Student: The target is a DUF1858 domain-containing protein from Paenibacillus.
Target sequence: MNKTLDLTKTVFDLCATDPEIIRIMQSLGFEQIANPVLLNTAGRIMTIPRGAKARGIDMDVIMDTFEREGYHVIGKEGNRNE
Starting antibody Fv, with the heavy chain (H:) and light chain (L:) each numbered sequentially: VH: QVQLQESGPGLVKPSETLSLTCTVSGGSISDEDYSWGWIRQPPGKGLEWIGSIYSSGTIFYNPSLKSRVTISVDTSKNQFSLKMNSMTAADTAVYYCARAVIEFGARDRFTFKEWIDYWGQGTLVTVSS VL: QSALTQPPSVSGAPGQRVAISCTGSSALIGKEAGVHWYQQLPRTAPKLLIYGNSKRASGVPDRFSGSQSGTSASLVITGLQPEDEADYFCQSFNTEKGRTVFGTGTKVTVL
All the structures and outcomes we discuss are computed: the verdicts rest on interface scores from predicted complexes, not on measured binding.

Student: The first trial is H:D33N. H:D33 is in CDR-H1 and makes only a slight contact with target R50. Is this mutation predicted to weaken the interaction between the binder and the target?

Tutor: No, the predicted interaction is essentially unaffected, so H:D33 stays in the best design so far. H:N33 makes the same slight contact with target R50. The mutation removes a negative charge near a positive one, but the aspartate probably had too little contact here for its charge to matter much.

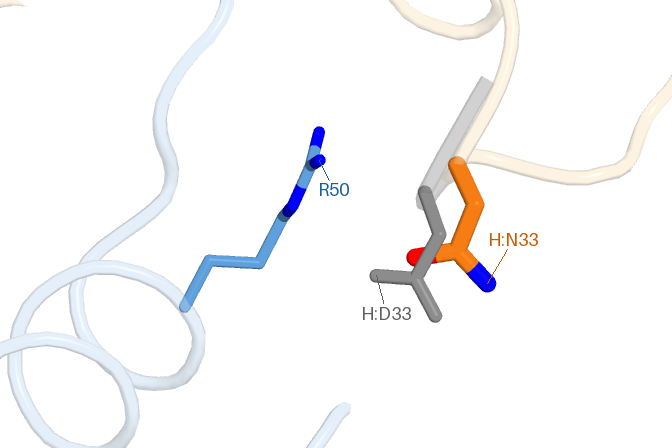
H:D33N beside target R50, with the old side chain in gray, the new one in orange and the target in blue. Here and below, any dashes link polar atoms that lie close in one sampled model; a bond that most other predictions lack is treated as absent in the text.

Student: Next is H:A106V, in CDR-H3. The alanine just grazes target A54 and R55. Sort it into one of three bins: predicted stronger binder, weaker binder, or no change.

Tutor: No change, according to the prediction, and H:A106 is kept. H:V106 still grazes target A54 but no longer reaches R55. Valine is larger and still nonpolar, yet the extra bulk gains no firm contact, which probably explains the flat result.

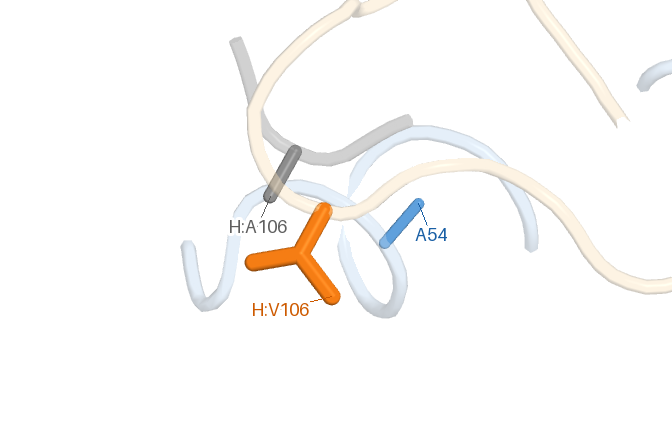
H:A106V near target A54.

Student: Now the light chain: L:E96N, in CDR-L3. The glutamate packs against target V37. What does this mutation do to the predicted binding?

Tutor: It leaves predicted binding unchanged, so L:E96 stays. L:N96 still packs against target V37. Elsewhere, H:F60 picks up packing on target I45 while H:F104 loses its own. The negative charge seems dispensable here, likely because its neighbor V37 is nonpolar and offers it no partner.

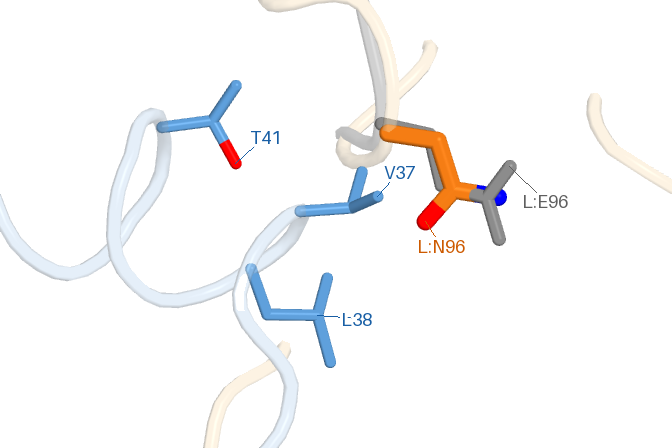
L:E96N with target V37, L38 and T41.

Student: The next trial is H:F104R, in CDR-H3. The phenylalanine packs on target I45, M46 and R50. Is the variant predicted to bind the target less well than the best design so far?

Tutor: Yes, far less well, and H:F104 is retained. H:R104 keeps its packing on target M46 but loses I45, and its positive charge now lies close to target R50, also positive. H:D33 gains a salt bridge with R50 and H:F60 gains packing on I45, but neither rescues the prediction. Like charges side by side, in place of a nonpolar ring, are the likely cause.

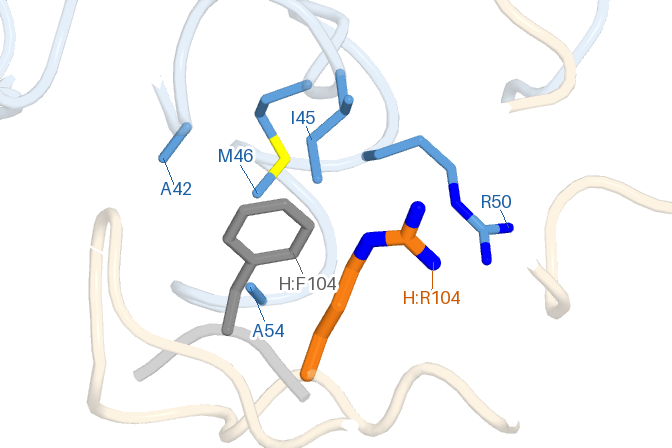
H:F104R among target A42, I45, M46, R50 and A54.

Student: Then H:F60Y, in CDR-H2. The phenylalanine packs on target T41. Is adding a hydroxyl group to that ring predicted to weaken the interaction?

Tutor: Yes, the interaction is predicted to be weaker, so H:F60 stays. That may surprise you, because H:Y60 hydrogen-bonds to the backbone of target T41 and packs on I45. Meanwhile, H:F110 loses its packing on target A42. The contacts don't fully explain the drop; perhaps the more polar ring suits this spot less well.

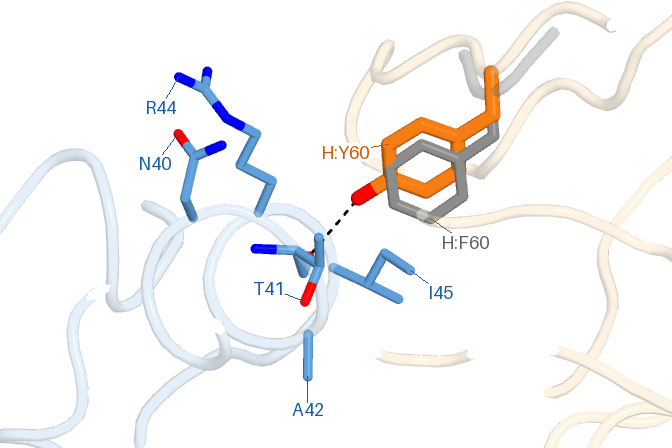
H:F60Y with target N40, T41, A42, R44 and I45.

Student: The same position again, with H:F60H. The starting point is still phenylalanine packed on target T41. Which bin does it go in: predicted stronger, weaker, or no change?

Tutor: Weaker binder, by a large predicted margin, so phenylalanine remains. H:H60 has no steady contact with the target at all. H:D33 forms a salt bridge with target R50, but that doesn't make up for the loss. Histidine is smaller and more polar than phenylalanine, so it probably can't replace the nonpolar surface.

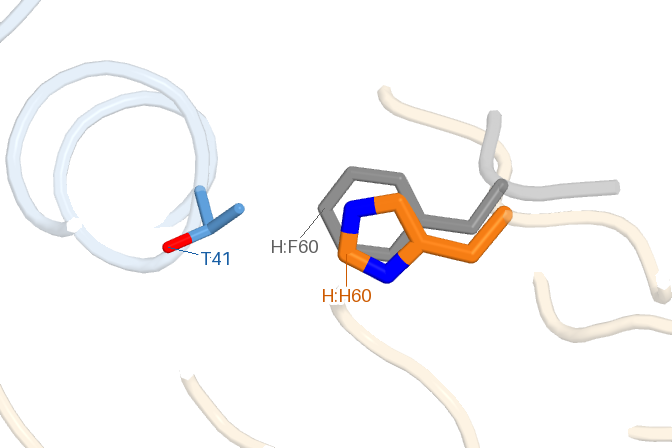
H:F60H near target T41.

Student: Next, H:F110L, in CDR-H3. This phenylalanine packs on a broad set of target residues: Q32, L38, L39, A42, G43 and M46. What is the predicted effect on binding?

Tutor: Predicted binding is about the same, so H:F110 is kept. H:L110 still packs on target Q32, L38, A42 and M46, though not on L39 or G43. H:F60 gains packing on I45, and H:T111 on L38. Leucine is also nonpolar, which likely lets it hold most of this greasy surface without the ring.

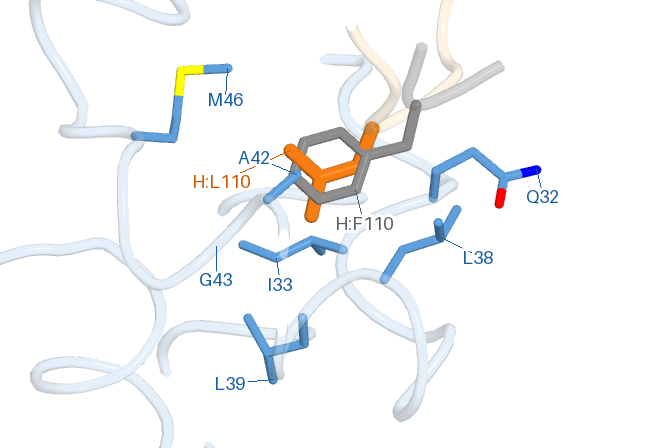
H:F110L among target Q32, I33, L38, L39, A42, G43 and M46.

Student: Back to the light chain for L:T95Y, in CDR-L3. The threonine's backbone hydrogen-bonds to target T41. Is the tyrosine variant predicted to bind less well than the best design so far?

Tutor: No, it is predicted to bind better, and L:Y95 is carried forward. The backbone hydrogen bond to target T41 remains, and the new side chain packs on target L38. H:T111 also packs on L38, and the backbone of H:F110 hydrogen-bonds to target Q32. The likely gain is the large aromatic side chain, which covers nonpolar surface that threonine left open.

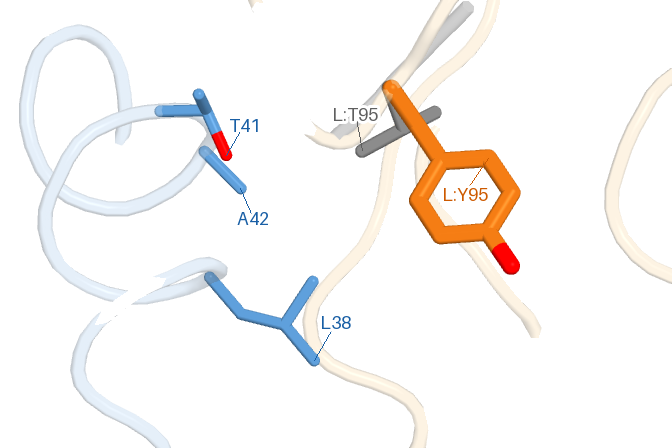
L:T95Y with target L38, T41 and A42.

Student: This trial makes two mutations together: H:T58I in CDR-H2 and H:F104S in CDR-H3. H:T58 hydrogen-bonds to the backbone of target R44 and packs on R44 and I45. H:F104 packs on target I45, M46 and R50. Is the pair predicted to weaken the interaction?

Tutor: Yes, severely, and neither mutation is kept. H:I58 still packs on target R44 but loses the hydrogen bond and the contact with I45. H:S104 only brushes target M46, R50 and A54. Isoleucine's side chain can't hydrogen-bond, and serine is too small to replace a phenylalanine. Because the two changed together, their shares of the loss can't be separated.

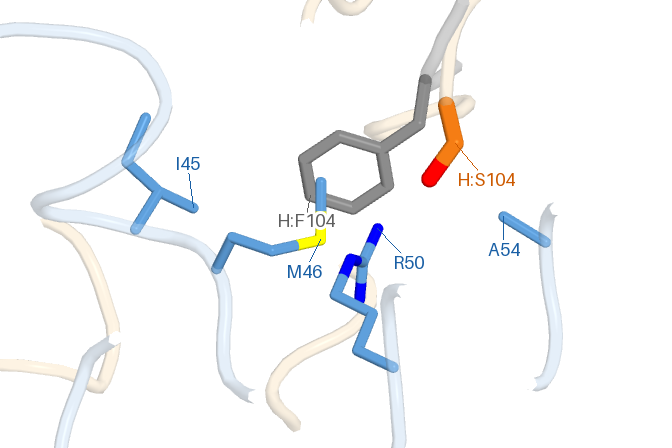
H:F104S with target I45, M46, R50 and A54.

Student: Another pair, both in CDR-H3: H:G105P and H:D108N. H:G105 has no steady contact with the target, while H:D108 lightly touches target G29, E31, Q32 and R55. Predicted stronger, weaker, or no change?

Tutor: No change is predicted, and both original residues stay. H:P105 still makes no steady contact, and H:N108 lightly touches the same four target residues. With the contacts this similar, a flat result is unsurprising, though a pair can't rule out small effects that cancel.

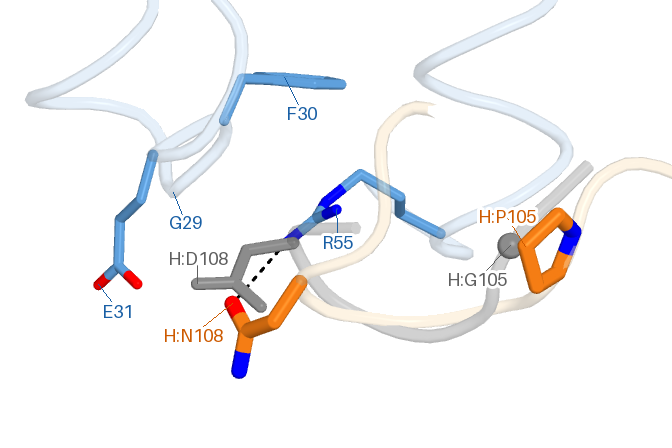
H:G105P and H:D108N near target G29, F30, E31 and R55.

Student: Next is H:I102L, in CDR-H3. The isoleucine packs on target I45. What does swapping it for leucine do to predicted binding?

Tutor: It impairs predicted binding, so H:I102 stays. H:L102 makes only light contact with target I45 and R50. H:F60 gains packing on I45, but H:T58 loses its own there, and H:F110 loses its backbone hydrogen bond to target Q32. Leucine is as greasy as isoleucine, so the difference probably lies in side-chain shape.

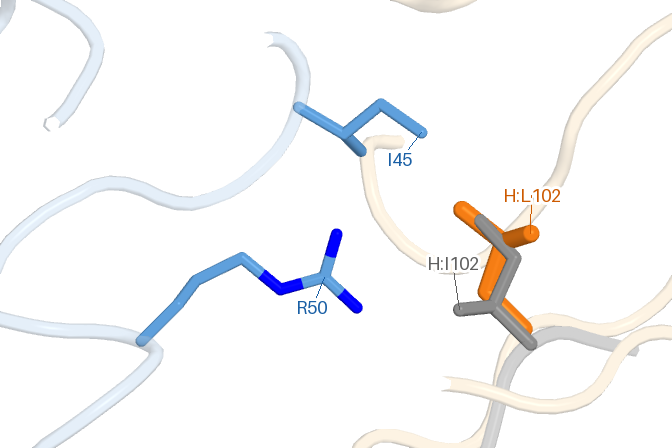
H:I102L with target I45 and R50.

Student: Now H:R109P, also in CDR-H3. The arginine lightly touches target Q32 and R55. Is the proline variant predicted to bind less well than the best design so far?

Tutor: No, it is predicted to bind better, and H:P109 is carried forward. The proline packs on target F30, M46, G51, A54 and R55. There are costs: the backbone of H:R107 loses its hydrogen bond to target R55, and H:F110 loses both its backbone bond to Q32 and its packing on L39. H:F110 does gain F30, and H:D108 now packs on Q32. A compact nonpolar residue likely suits this mostly nonpolar patch better than a charged one.

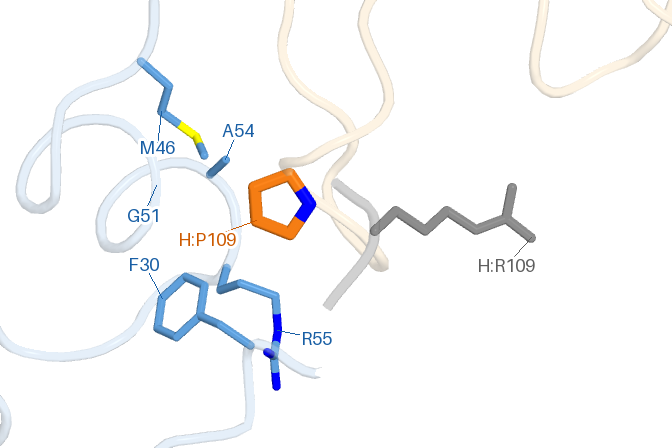
H:R109P with target F30, M46, G51, A54 and R55, the old binder laid onto the new pose.

Student: The next trial is H:E32S, in CDR-H1. The glutamate packs on target R50, and its backbone hydrogen-bonds to that same residue. Is the mutation predicted to weaken the interaction?

Tutor: No, the predicted interaction is essentially unaffected, so H:E32 is kept for now. H:S32 retains the backbone hydrogen bond to target R50 and adds a side-chain hydrogen bond to it. That new bond probably offsets the loss of the glutamate's packing and negative charge.

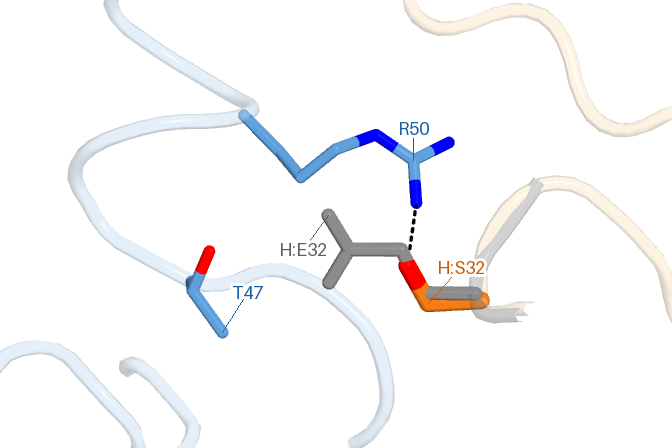
H:E32S with target T47 and R50.

Student: Next comes L:K97H, in CDR-L3, where the lysine only grazes target T41. Which bin: predicted stronger, weaker, or no change?

Tutor: No change is predicted, and L:K97 stays. L:H97 grazes target T41 in the same way. The side chain at this position contributes little contact with either residue, so its identity probably matters little.

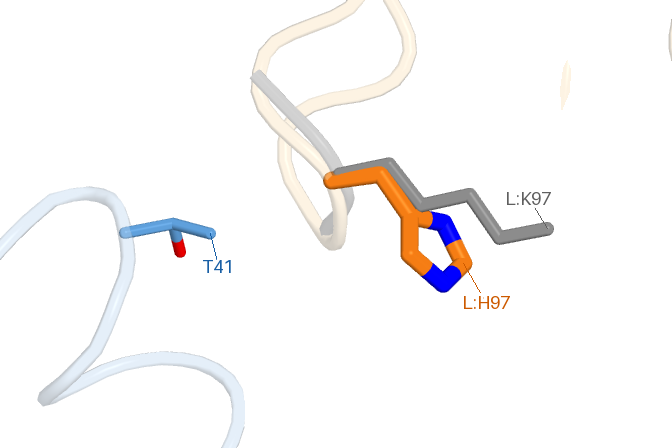
L:K97H near target T41.

Student: This trial combines H:E32S with H:T111H, in CDR-H3. H:E32 packs on target R50 and bonds to it through its backbone; H:T111 has no steady contact with the target. What does the pair do to predicted binding?

Tutor: It enhances predicted binding, and both mutations are carried forward. H:S32 keeps only the backbone hydrogen bond to target R50, H:H111 lightly touches target L38, and H:F110 loses its packing on F30. These contacts don't explain the gain. H:E32S alone made no difference on this same background, so the improvement seems to need H:T111H, but that mutation was never tried by itself.

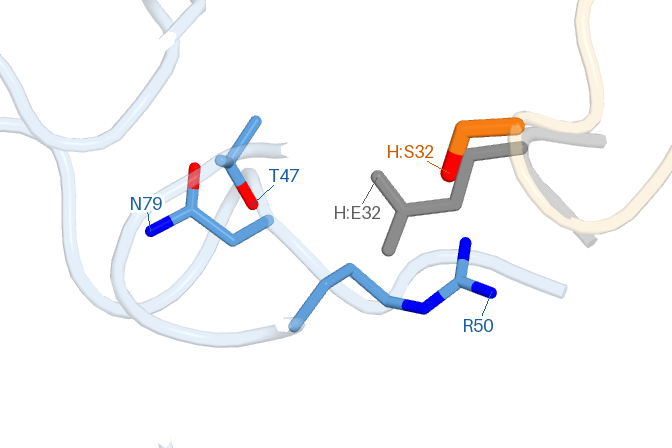
H:E32S with target T47, R50 and N79.

Student: Back to L:95 with L:Y95K. The tyrosine packs on target L38, and its backbone hydrogen-bonds to T41. Is the lysine variant predicted to bind less well than the best design so far?

Tutor: Yes, less well, so L:Y95 stays. L:K95 keeps both contacts, and H:F110 even gains packing on target L39 and G43, so the contact list doesn't account for the loss. A plausible reason is that a charged chain suits nonpolar L38 less well than an aromatic ring does.

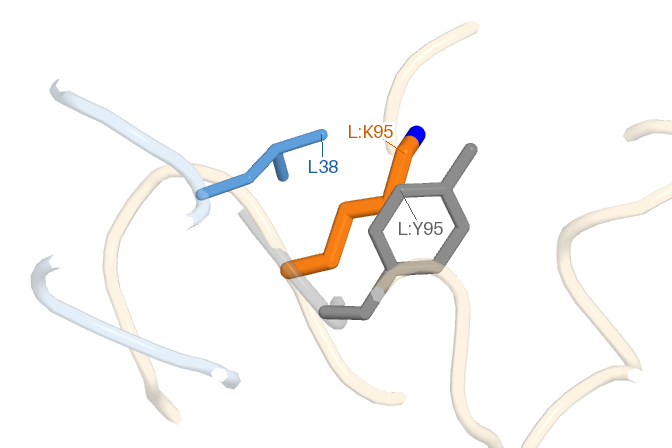
L:Y95K with target L38.

Student: Now H:I102R. In the current best design, the isoleucine lightly touches target I45 and R50. Is arginine predicted to weaken the interaction?

Tutor: Yes, it is predicted to weaken it, and H:I102 remains. H:R102 does pack on target I45, but it brings a positive charge close to target R50. Repulsion between those like charges probably outweighs the added packing.

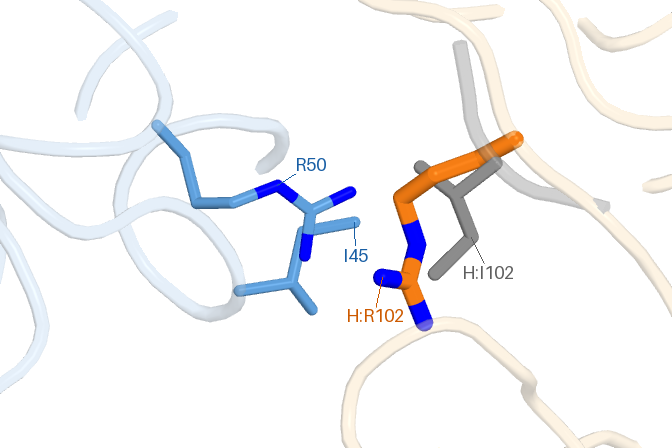
H:I102R with target I45 and R50.

Student: So which design is the best overall, and how does it compare with the start?

Tutor: It is the one carrying L:T95Y, H:R109P, H:E32S and H:T111H, and it is predicted to bind far better than the starting design.
Final design: VH: QVQLQESGPGLVKPSETLSLTCTVSGGSISDSDYSWGWIRQPPGKGLEWIGSIYSSGTIFYNPSLKSRVTISVDTSKNQFSLKMNSMTAADTAVYYCARAVIEFGARDPFHFKEWIDYWGQGTLVTVSS VL: QSALTQPPSVSGAPGQRVAISCTGSSALIGKEAGVHWYQQLPRTAPKLLIYGNSKRASGVPDRFSGSQSGTSASLVITGLQPEDEADYFCQSFNYEKGRTVFGTGTKVTVL

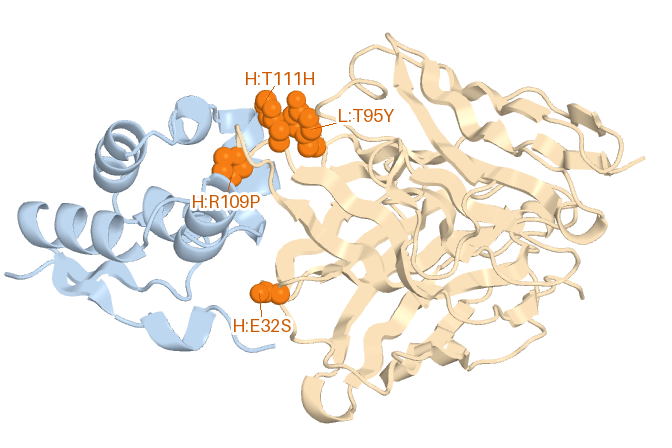
The whole final complex, with the target in pale blue, the binder in pale orange and the side chains that differ from the start as orange spheres.

Student: What does this target want from a binder?

Tutor: The predictions favor nonpolar side chains over the greasy surface formed by target residues such as L38, A42, I45 and M46. H:F104 and H:F60 are central. At H:104, arginine is far worse, and serine is too when paired with H:T58I. At H:60, tyrosine is worse and histidine far worse, so a plain phenylalanine is favored. H:F110 covers the most target residues, yet leucine serves about equally well there.

Shape and size matter at the edges. Isoleucine is favored at H:102 over both leucine and arginine, proline over arginine at H:109, and tyrosine over threonine and lysine at L:95.

The main thing to avoid is new positive charge near target R50, as H:F104R and H:I102R both suggest. Negative charge there looks helpful but not essential: H:D33 forms a salt bridge with R50 in the final model, yet H:D33N and H:E32S each changed little when tried alone. The side chain of H:T58 hydrogen-bonds to the backbone of target R44, which looks worth keeping, though it was only tested alongside H:F104S. The benefit of H:T111H is similarly uncertain, because it was only seen together with H:E32S.

Finally, H:A106, L:E96 and L:K97 each tolerated the one substitution tried, as did H:G105 and H:D108 as a pair. The predictions give little reason to favor one residue over the other at those positions.